# An antibody Fv against the RRM domain of yeast YRA1

The starting design was an antibody Fv set against the RRM domain of the RNA annealing protein YRA1 from Saccharomyces cerevisiae.

Starting design: VH: QVQLQESGPGLVKPSETLSLTCTVSGFTYSYATDHWVRQAPGKGLEWLGVIYQDRDTNYNTPFTSRLTISVDTSKNQFSLKLSSVTAADTAVYYCARLTLPGDWHWGQGTLVTVSS VL: EIVLTQSPDFQSVTPKEKVTITCRASQSVRNNLHWYQQKPDQSPKLLIKHANELMSGIPSRFSGSGSGTDFTLTINSLEAEDAATYYCQQLWELPLTFGQGTKLEIK

Target sequence: VKVNVEGLPRDIKQDAVREFFASQVGGVQRVLLSYNERGQSTGMANITFKNGELARRAVERFNGSPIDGGRSRLRLNLIVD

Predicted structure:
Amino acid sequence: VKVNVEGLPRDIKQDAVREFFASQVGGVQRVLLSYNERGQSTGMANITFKNGELARRAVERFNGSPIDGGRSRLRLNLIVD
Amino acid sequence: QVQLQESGPGLVKPSETLSLTCTVSGFTYSYATDHWVRQAPGKGLEWLGVIYQDRDTNYNTPFTSRLTISVDTSKNQFSLKLSSVTAADTAVYYCARLTLPGDWHWGQGTLVTVSS
Amino acid sequence: EIVLTQSPDFQSVTPKEKVTITCRASQSVRNNLHWYQQKPDQSPKLLIKHANELMSGIPSRFSGSGSGTDFTLTINSLEAEDAATYYCQQLWELPLTFGQGTKLEIK
Repeated sequence: VKVNVEGLPRDIKQDAVREFFASQVGGVQRVLLSYNERGQSTGMANITFKNGELARRAVERFNGSPIDGGRSRLRLNLIVD
Repeated sequence: QVQLQESGPGLVKPSETLSLTCTVSGFTYSYATDHWVRQAPGKGLEWLGVIYQDRDTNYNTPFTSRLTISVDTSKNQFSLKLSSVTAADTAVYYCARLTLPGDWHWGQGTLVTVSS
Repeated sequence: EIVLTQSPDFQSVTPKEKVTITCRASQSVRNNLHWYQQKPDQSPKLLIKHANELMSGIPSRFSGSGSGTDFTLTINSLEAEDAATYYCQQLWELPLTFGQGTKLEIK
């Protein structure tokens, strides 16, 4: 089950995103961090969780939460198809 | 395992610049933001500012004109400069690192006295 | 700027008693409220993050509760070593702010 995440820190690395969600939620299967045409992180990622419960828990816990020392706020949305 | 240590002069004359360096060791990985906090004798904690990994900064409002936070990645150091100091700037200065999950690692603090 | 107001400013406490310290935020911080212990001549030590998440290595007699604007730190059976000043801190928005502190002493 996938979650779209926005508002991640500028210049964050994909493995830092993985470490964050793995430690705070668990069950992270894949992290795909988005980059623009210049190779710069857009602050957006898609995260695949093991199941829907974990994905919903991530959204409930972190949507709207401050991150990056308070500079940014996360936005999380479930991706359903 | 992660250790932060402040260094710099403990005595600074009024109107001069207070300059401190924080050396970080044992930190091998993770996104983090680097902060300075101070505590005047007998008073509470006051957040001064933060520097981000992209070198952007954010300073507490009273300090925006006097404070500079910078980083030297080759030495694993970040620094504080506070210009035009007065006796009101006498405090213990702490460096601190905030990890992405919300864990803080604090230095031991260093007293800086502003006096003639 | 979010103002955090702690209560009480000072409390003298008998060992083994339950101690409650409160922190009120001037606007909602949801669960982004953290508690620190500071002993004389030491740096602050994070006890609880996100209102109720006890940090590793912190004795289970410490607990936190609350959300929004009203938060409580509880020490369920005070030990002599718990004499310290306690601060709340919000990470909801910049500037980061601390409460004014609550000093606990042992009778």

Residues are numbered sequentially along each chain, and binder positions are labelled VH or VL. VH Y31 and VH L100 lay on a largely nonpolar patch of target P9, I12, F20 and I67, while VH D54 and VH D56 faced target R10 and R71. VL covered much of the target stretch from R61 to R73.

All structures were computed, and every effect came from comparing predicted interfaces rather than from measurement. Each round altered the baseline, meaning the best design up to that point.

## CDR-H2, CDR-L3 and the target's glycine loop

Round 1 tried VH D56R, replacing an aspartate that formed salt bridges with target R10 and R71. The substitution was predicted to destabilize the complex. The variant could not be placed reliably, plausibly because a positive charge now faced the target's arginines.

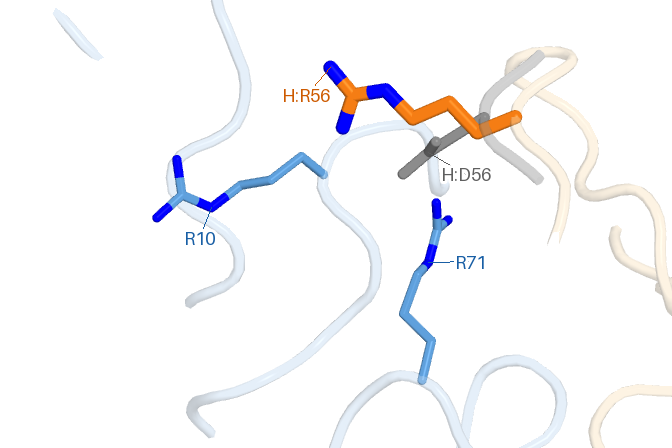
VH D56R is shown near target R10 and R71, with the old side chain gray, the new one orange and target residues blue. These views use one predicted model apiece and draw its polar contacts as dashes; the discussion ignores those that don't recur across predictions.

Round 2 combined VH Y29R + VL W92Y + VL L94T. VH Y29 had no consistent contact, VL W92 lay against target P66 and R73, and VL L94 rested on target G70. The combination compromised predicted affinity. No dependable pose emerged, so the loss could not be traced to any one substitution.

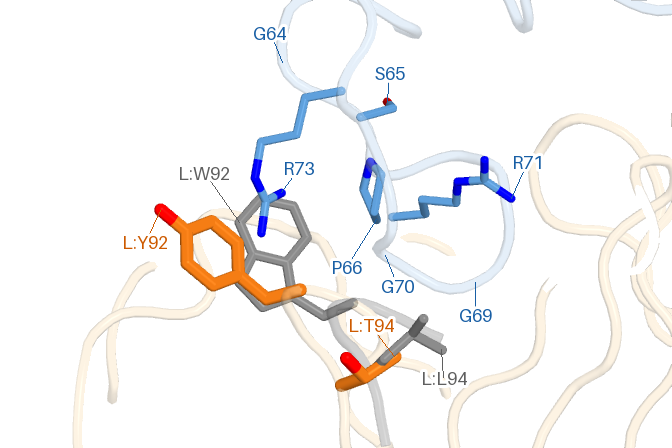
VL W92Y + VL L94T are shown with target P66, G70, R73 and their neighbours.

Round 3 made VL L96W, at a leucine with no lasting contact with the target. With this substitution, binding was expected to improve, and the variant became the baseline. The tryptophan lay over target G69 and G70, and VH Y52 also reached G69. Glycines leave the backbone exposed, which probably suited a broad, flat ring with more reach than leucine.

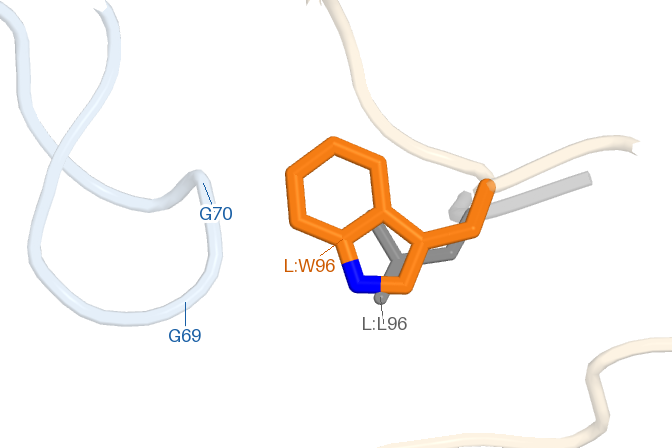
VL L96W is shown with target G69 and G70.

Round 4 tested VL L94D, at the leucine resting on target G70. The prediction read as a large loss of affinity. The aspartate only grazed target G69, although VH T33 gained contact with target D68. The likely cost was exchanging nonpolar cover of the loop for a charge that prefers water.

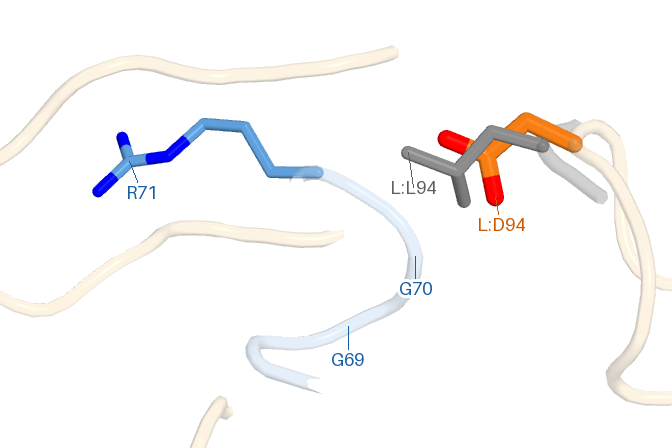
VL L94D is shown with target G69, G70 and R71.

## The target's helices and the rim of the site

Round 5 combined VH Y52F + VH P101K + VL R30F. The tyrosine contacted target D68, G69 and R71, the proline brushed target F20 and Q24, and the arginine hydrogen-bonded to the backbone of target N63. Predicted association was disfavored relative to the baseline. VH K101 reached target F20, but VH F52 lost target G69 and VL F30 found no regular partner. Either loss may have contributed.

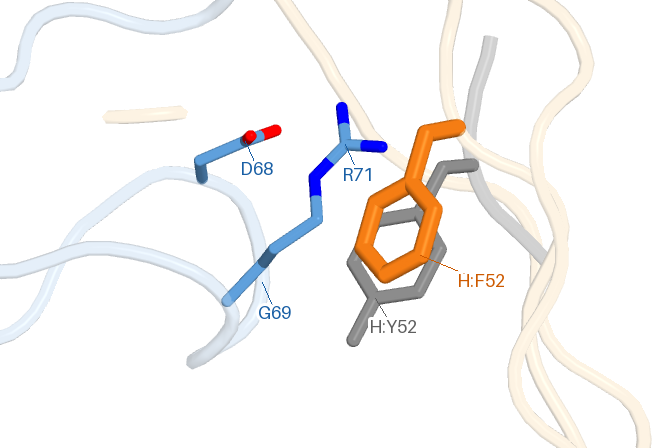
VH Y52F is shown with target D68, G69 and R71.

Round 6 made VL E53R, at a glutamate salt-bridged to target R61. Relative to the baseline, the modelled interaction was weaker. The new arginine hydrogen-bonded to target Q24, and VH Y31 gained contact with target D11. These gains apparently did not repay the change from attraction to repulsion at target R61.

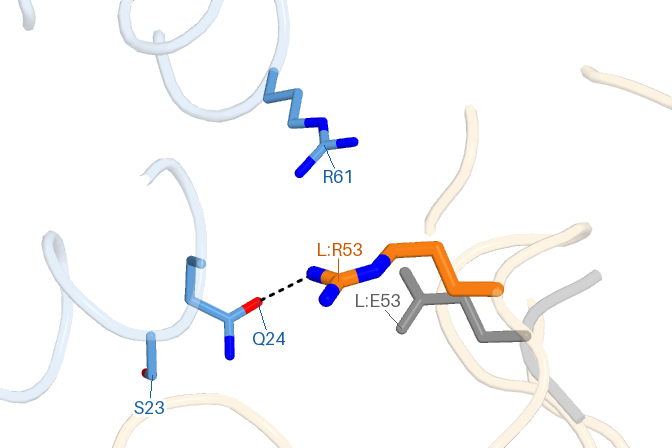
VL E53R is shown with target S23, Q24 and R61.

Round 7 combined VH T33D + VH P101K + VH W104F. The threonine lay against target G69, the proline brushed target F20 and Q24, and the tryptophan had no consistent contact. The set was predicted to stabilize the complex and was carried forward.

VH K101 formed a salt bridge with target E19, and VH D33 hydrogen-bonded to the backbone of target G69, despite the like charge of nearby D68. VH Y31 traded target P9 and D68 for A16 and the backbones of D11 and K13. The new polar pairings plausibly helped, but none was isolated, and the same lysine had formed no salt bridge in round 5.

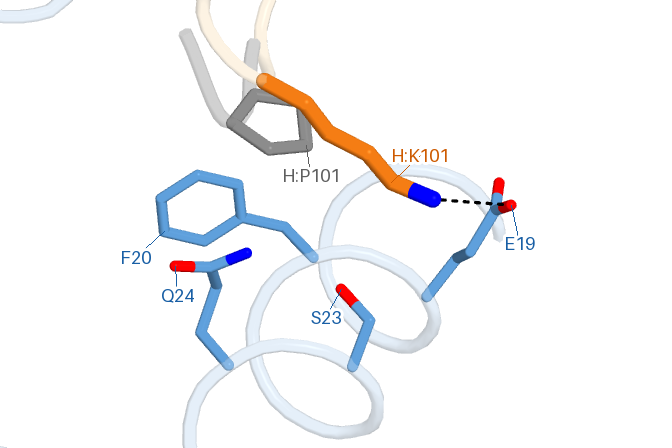
VH P101K is shown with target E19, F20, S23 and Q24.

## The VL loops along the target's strands

Round 8 combined VL R30W + VL L91N + VL W92L. The arginine bonded to the backbone of target N63, and the leucine grazed target P66. The tryptophan covered target P66 and R73, with its backbone hydrogen-bonded to the latter. The set severely compromised predicted affinity. The pose became uncertain, perhaps because the arginine's bond and the aromatic cover were removed together.

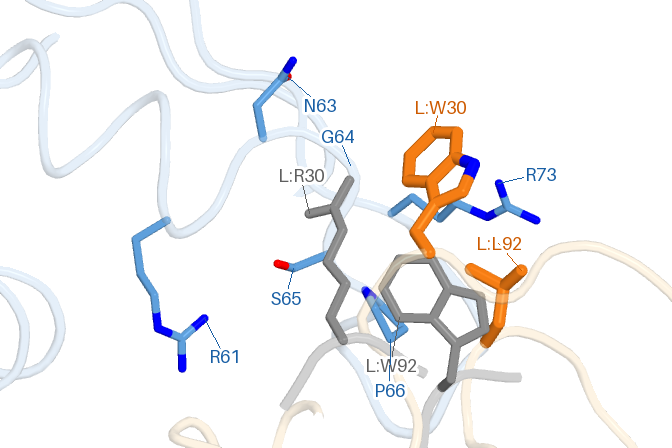
VL R30W + VL W92L are shown with target N63, P66, R73 and their neighbours.

Round 9 tried VH D33W + VL W92Y + VL W96L. VH D33 bonded to the backbone of target G69, VL W92 covered target P66 and R73, and VL W96 covered target G69 and G70. With these substitutions, binding was expected to weaken greatly.

VL Y92 kept the old contacts and added a hydrogen bond to target R73, while VH W33 engaged target D68 and G69. However, VL L96 no longer reached the glycines, and neither VH W33 nor VH Y52 bonded to the G69 backbone. Together with round 3, this suggested that a looser hold on the loop contributed.

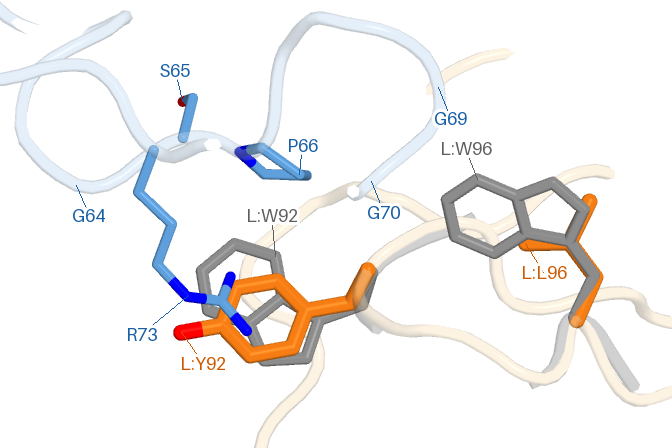
VL W92Y + VL W96L are shown with target P66, G69, G70, R73 and their neighbours.

Round 10 combined VL R30D + VL L94E + VL W96D. The arginine bonded to target N63, the leucine touched target G70, and the tryptophan covered target G69 and G70. The computed verdict was a large loss of affinity. No reliable pose was found. As in round 4, carboxylates seemed poor replacements for nonpolar groups over the glycines, and aspartate could not donate the arginine's hydrogen bond.

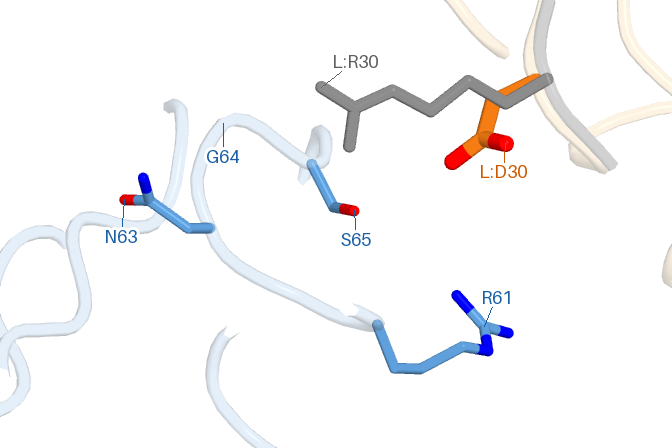
VL R30D is shown near target R61, N63, G64 and S65, with the variant laid onto the baseline's pose.

## CDR-H2 and the edges of the interface

Round 11 combined VH R55G + VH L98G + VL E93Q. The arginine had no regular partner, the leucine grazed target G69, and the glutamate grazed target R73. Predicted association was favored over the baseline, and all three substitutions were kept.

Neither glycine made a lasting contact, and VL Q93 still only brushed target R73. VH Y31 returned to target P9 and D68, giving up the contacts gained in round 7. The substituted residues' own contacts did not explain the gain, which may have been indirect.

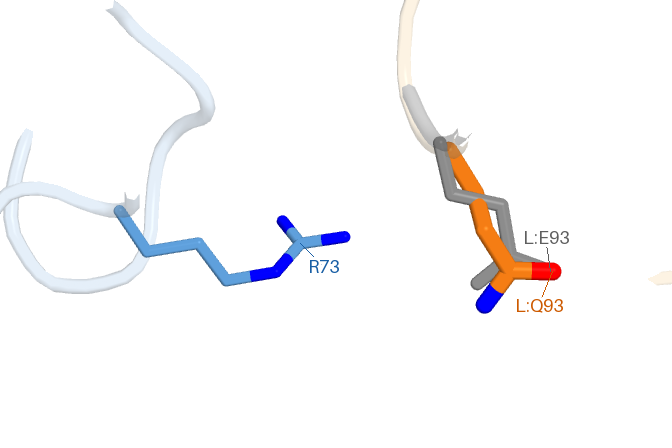
VL E93Q is shown with target R73.

Round 12 tested VH D56N, at the aspartate salt-bridged to target R71. The modelled interaction was weaker than the baseline's. Asparagine scarcely reached R71, and VH Y31 and VH D33 lost their hydrogen bonds to the backbone of target G69. Since asparagine is close to aspartate in size, the missing charge was the likely cause.

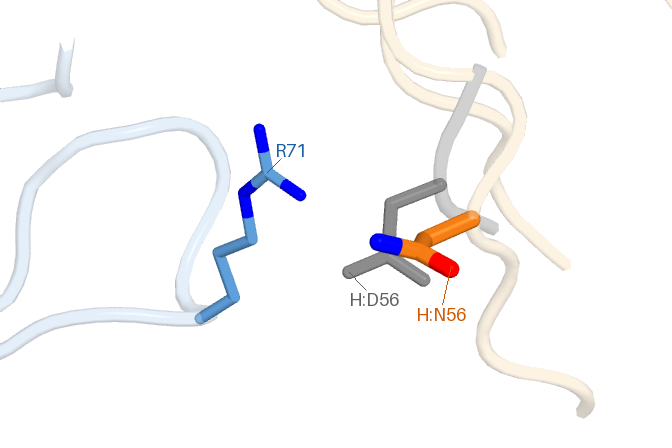
VH D56N is shown with target R71.

Round 13 tested VH D56E, at the same partner of target R71. The substitution left the predicted stability about unchanged and was not carried forward. Glutamate kept the salt bridge and lay against the arginine. With rounds 1 and 12, this suggested that negative charge mattered more here than length.

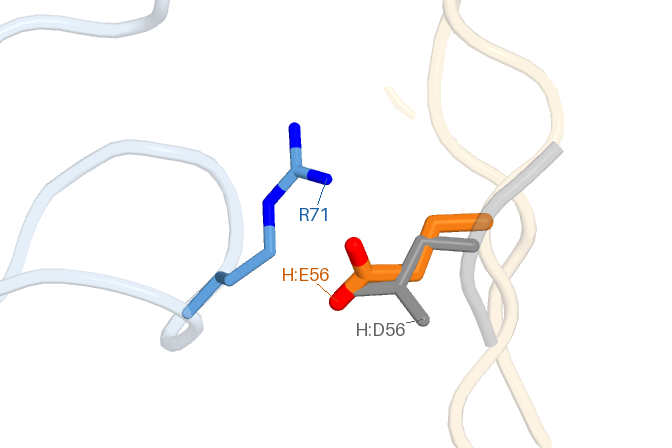
VH D56E is shown with target R71.

## The CDR1 loops and CDR-L3

Round 14 combined VH S30E + VL W92H + VL Q93D. The serine touched target K13, the tryptophan covered target P66 and R73, and the glutamine brushed R73. The set sharply compromised predicted affinity. Without a trustworthy pose, no pairing of the new acids with target K13 or R73 could be established. The smaller, more polar ring of VL H92 was one possible cause.

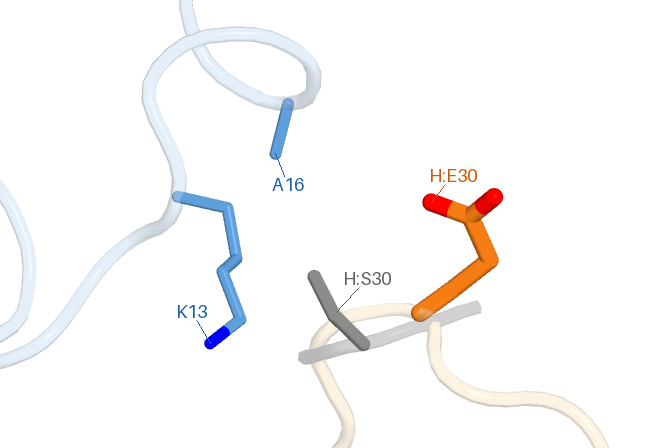
VH S30E is shown near target K13 and A16, with the variant laid onto the baseline's pose.

Round 15 combined VL R30G + VL N31D + VL W92Y. The arginine by now hydrogen-bonded to target S65 and the backbones of R61 and N63. The asparagine had no consistent contact, and the tryptophan covered target P66 and R73. With these substitutions, binding was expected to weaken greatly. VL Y92 preserved the tryptophan's contacts, whereas VL G30 and VL D31 found no regular partners. The lost arginine was therefore a likely contributor, though it was never changed alone.

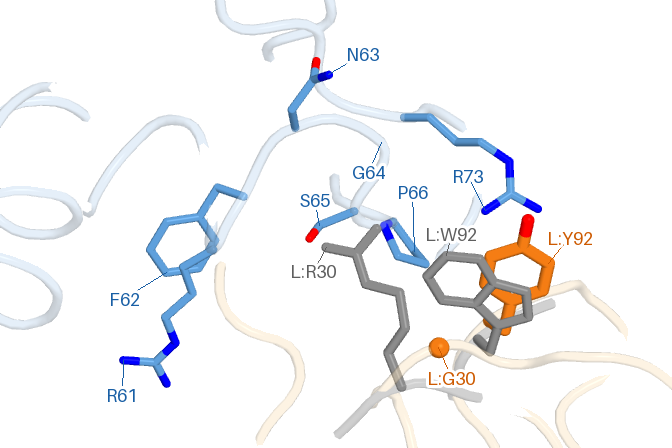
VL R30G + VL W92Y are shown with target R61 through P66 and R73.

## The whole interface

The best design came from round 11 and was predicted to bind far better than the start. It carried VH T33D + R55G + L98G + P101K + W104F and VL E93Q + L96W.

Final design: VH: QVQLQESGPGLVKPSETLSLTCTVSGFTYSYADDHWVRQAPGKGLEWLGVIYQDGDTNYNTPFTSRLTISVDTSKNQFSLKLSSVTAADTAVYYCARGTLKGDFHWGQGTLVTVSS VL: EIVLTQSPDFQSVTPKEKVTITCRASQSVRNNLHWYQQKPDQSPKLLIKHANELMSGIPSRFSGSGSGTDFTLTINSLEAEDAATYYCQQLWQLPWTFGQGTKLEIK

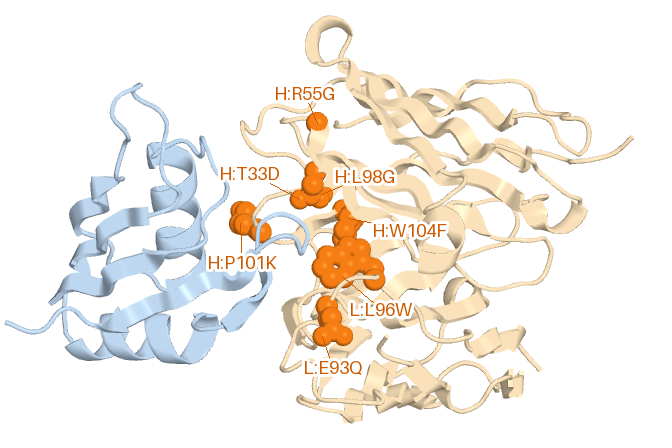
The final complex is shown with the target pale blue, the binder pale orange and side chains that differ from the start as orange spheres.

The clearest lessons came from single substitutions. The predictions favored nonpolar cover over target G69 and G70, from tryptophan at VL 96 and leucine at VL 94, and either aspartate or glutamate at VH 56 facing target R71. They also preferred glutamate to arginine at VL 53, although its salt bridge with target R61 was not among the final contacts.

Less directly, the predictions favored arginine at VL 30 to bond to the target backbone, tryptophan at VL 92 over target P66 and R73, and lysine at VH 101 opposite target E19. VH D33 and VH Y52 supplied hydrogen bonds to the backbone of target G69. VH Y31 and VH L100 covered the nonpolar patch, but were never varied.

The predictions disfavored acids over the glycines, arginines facing target R61 or R71, and loss of the charge at VH 56. Every combination that replaced VL R30 or VL W92 also fared worse, so the predictions favored keeping both.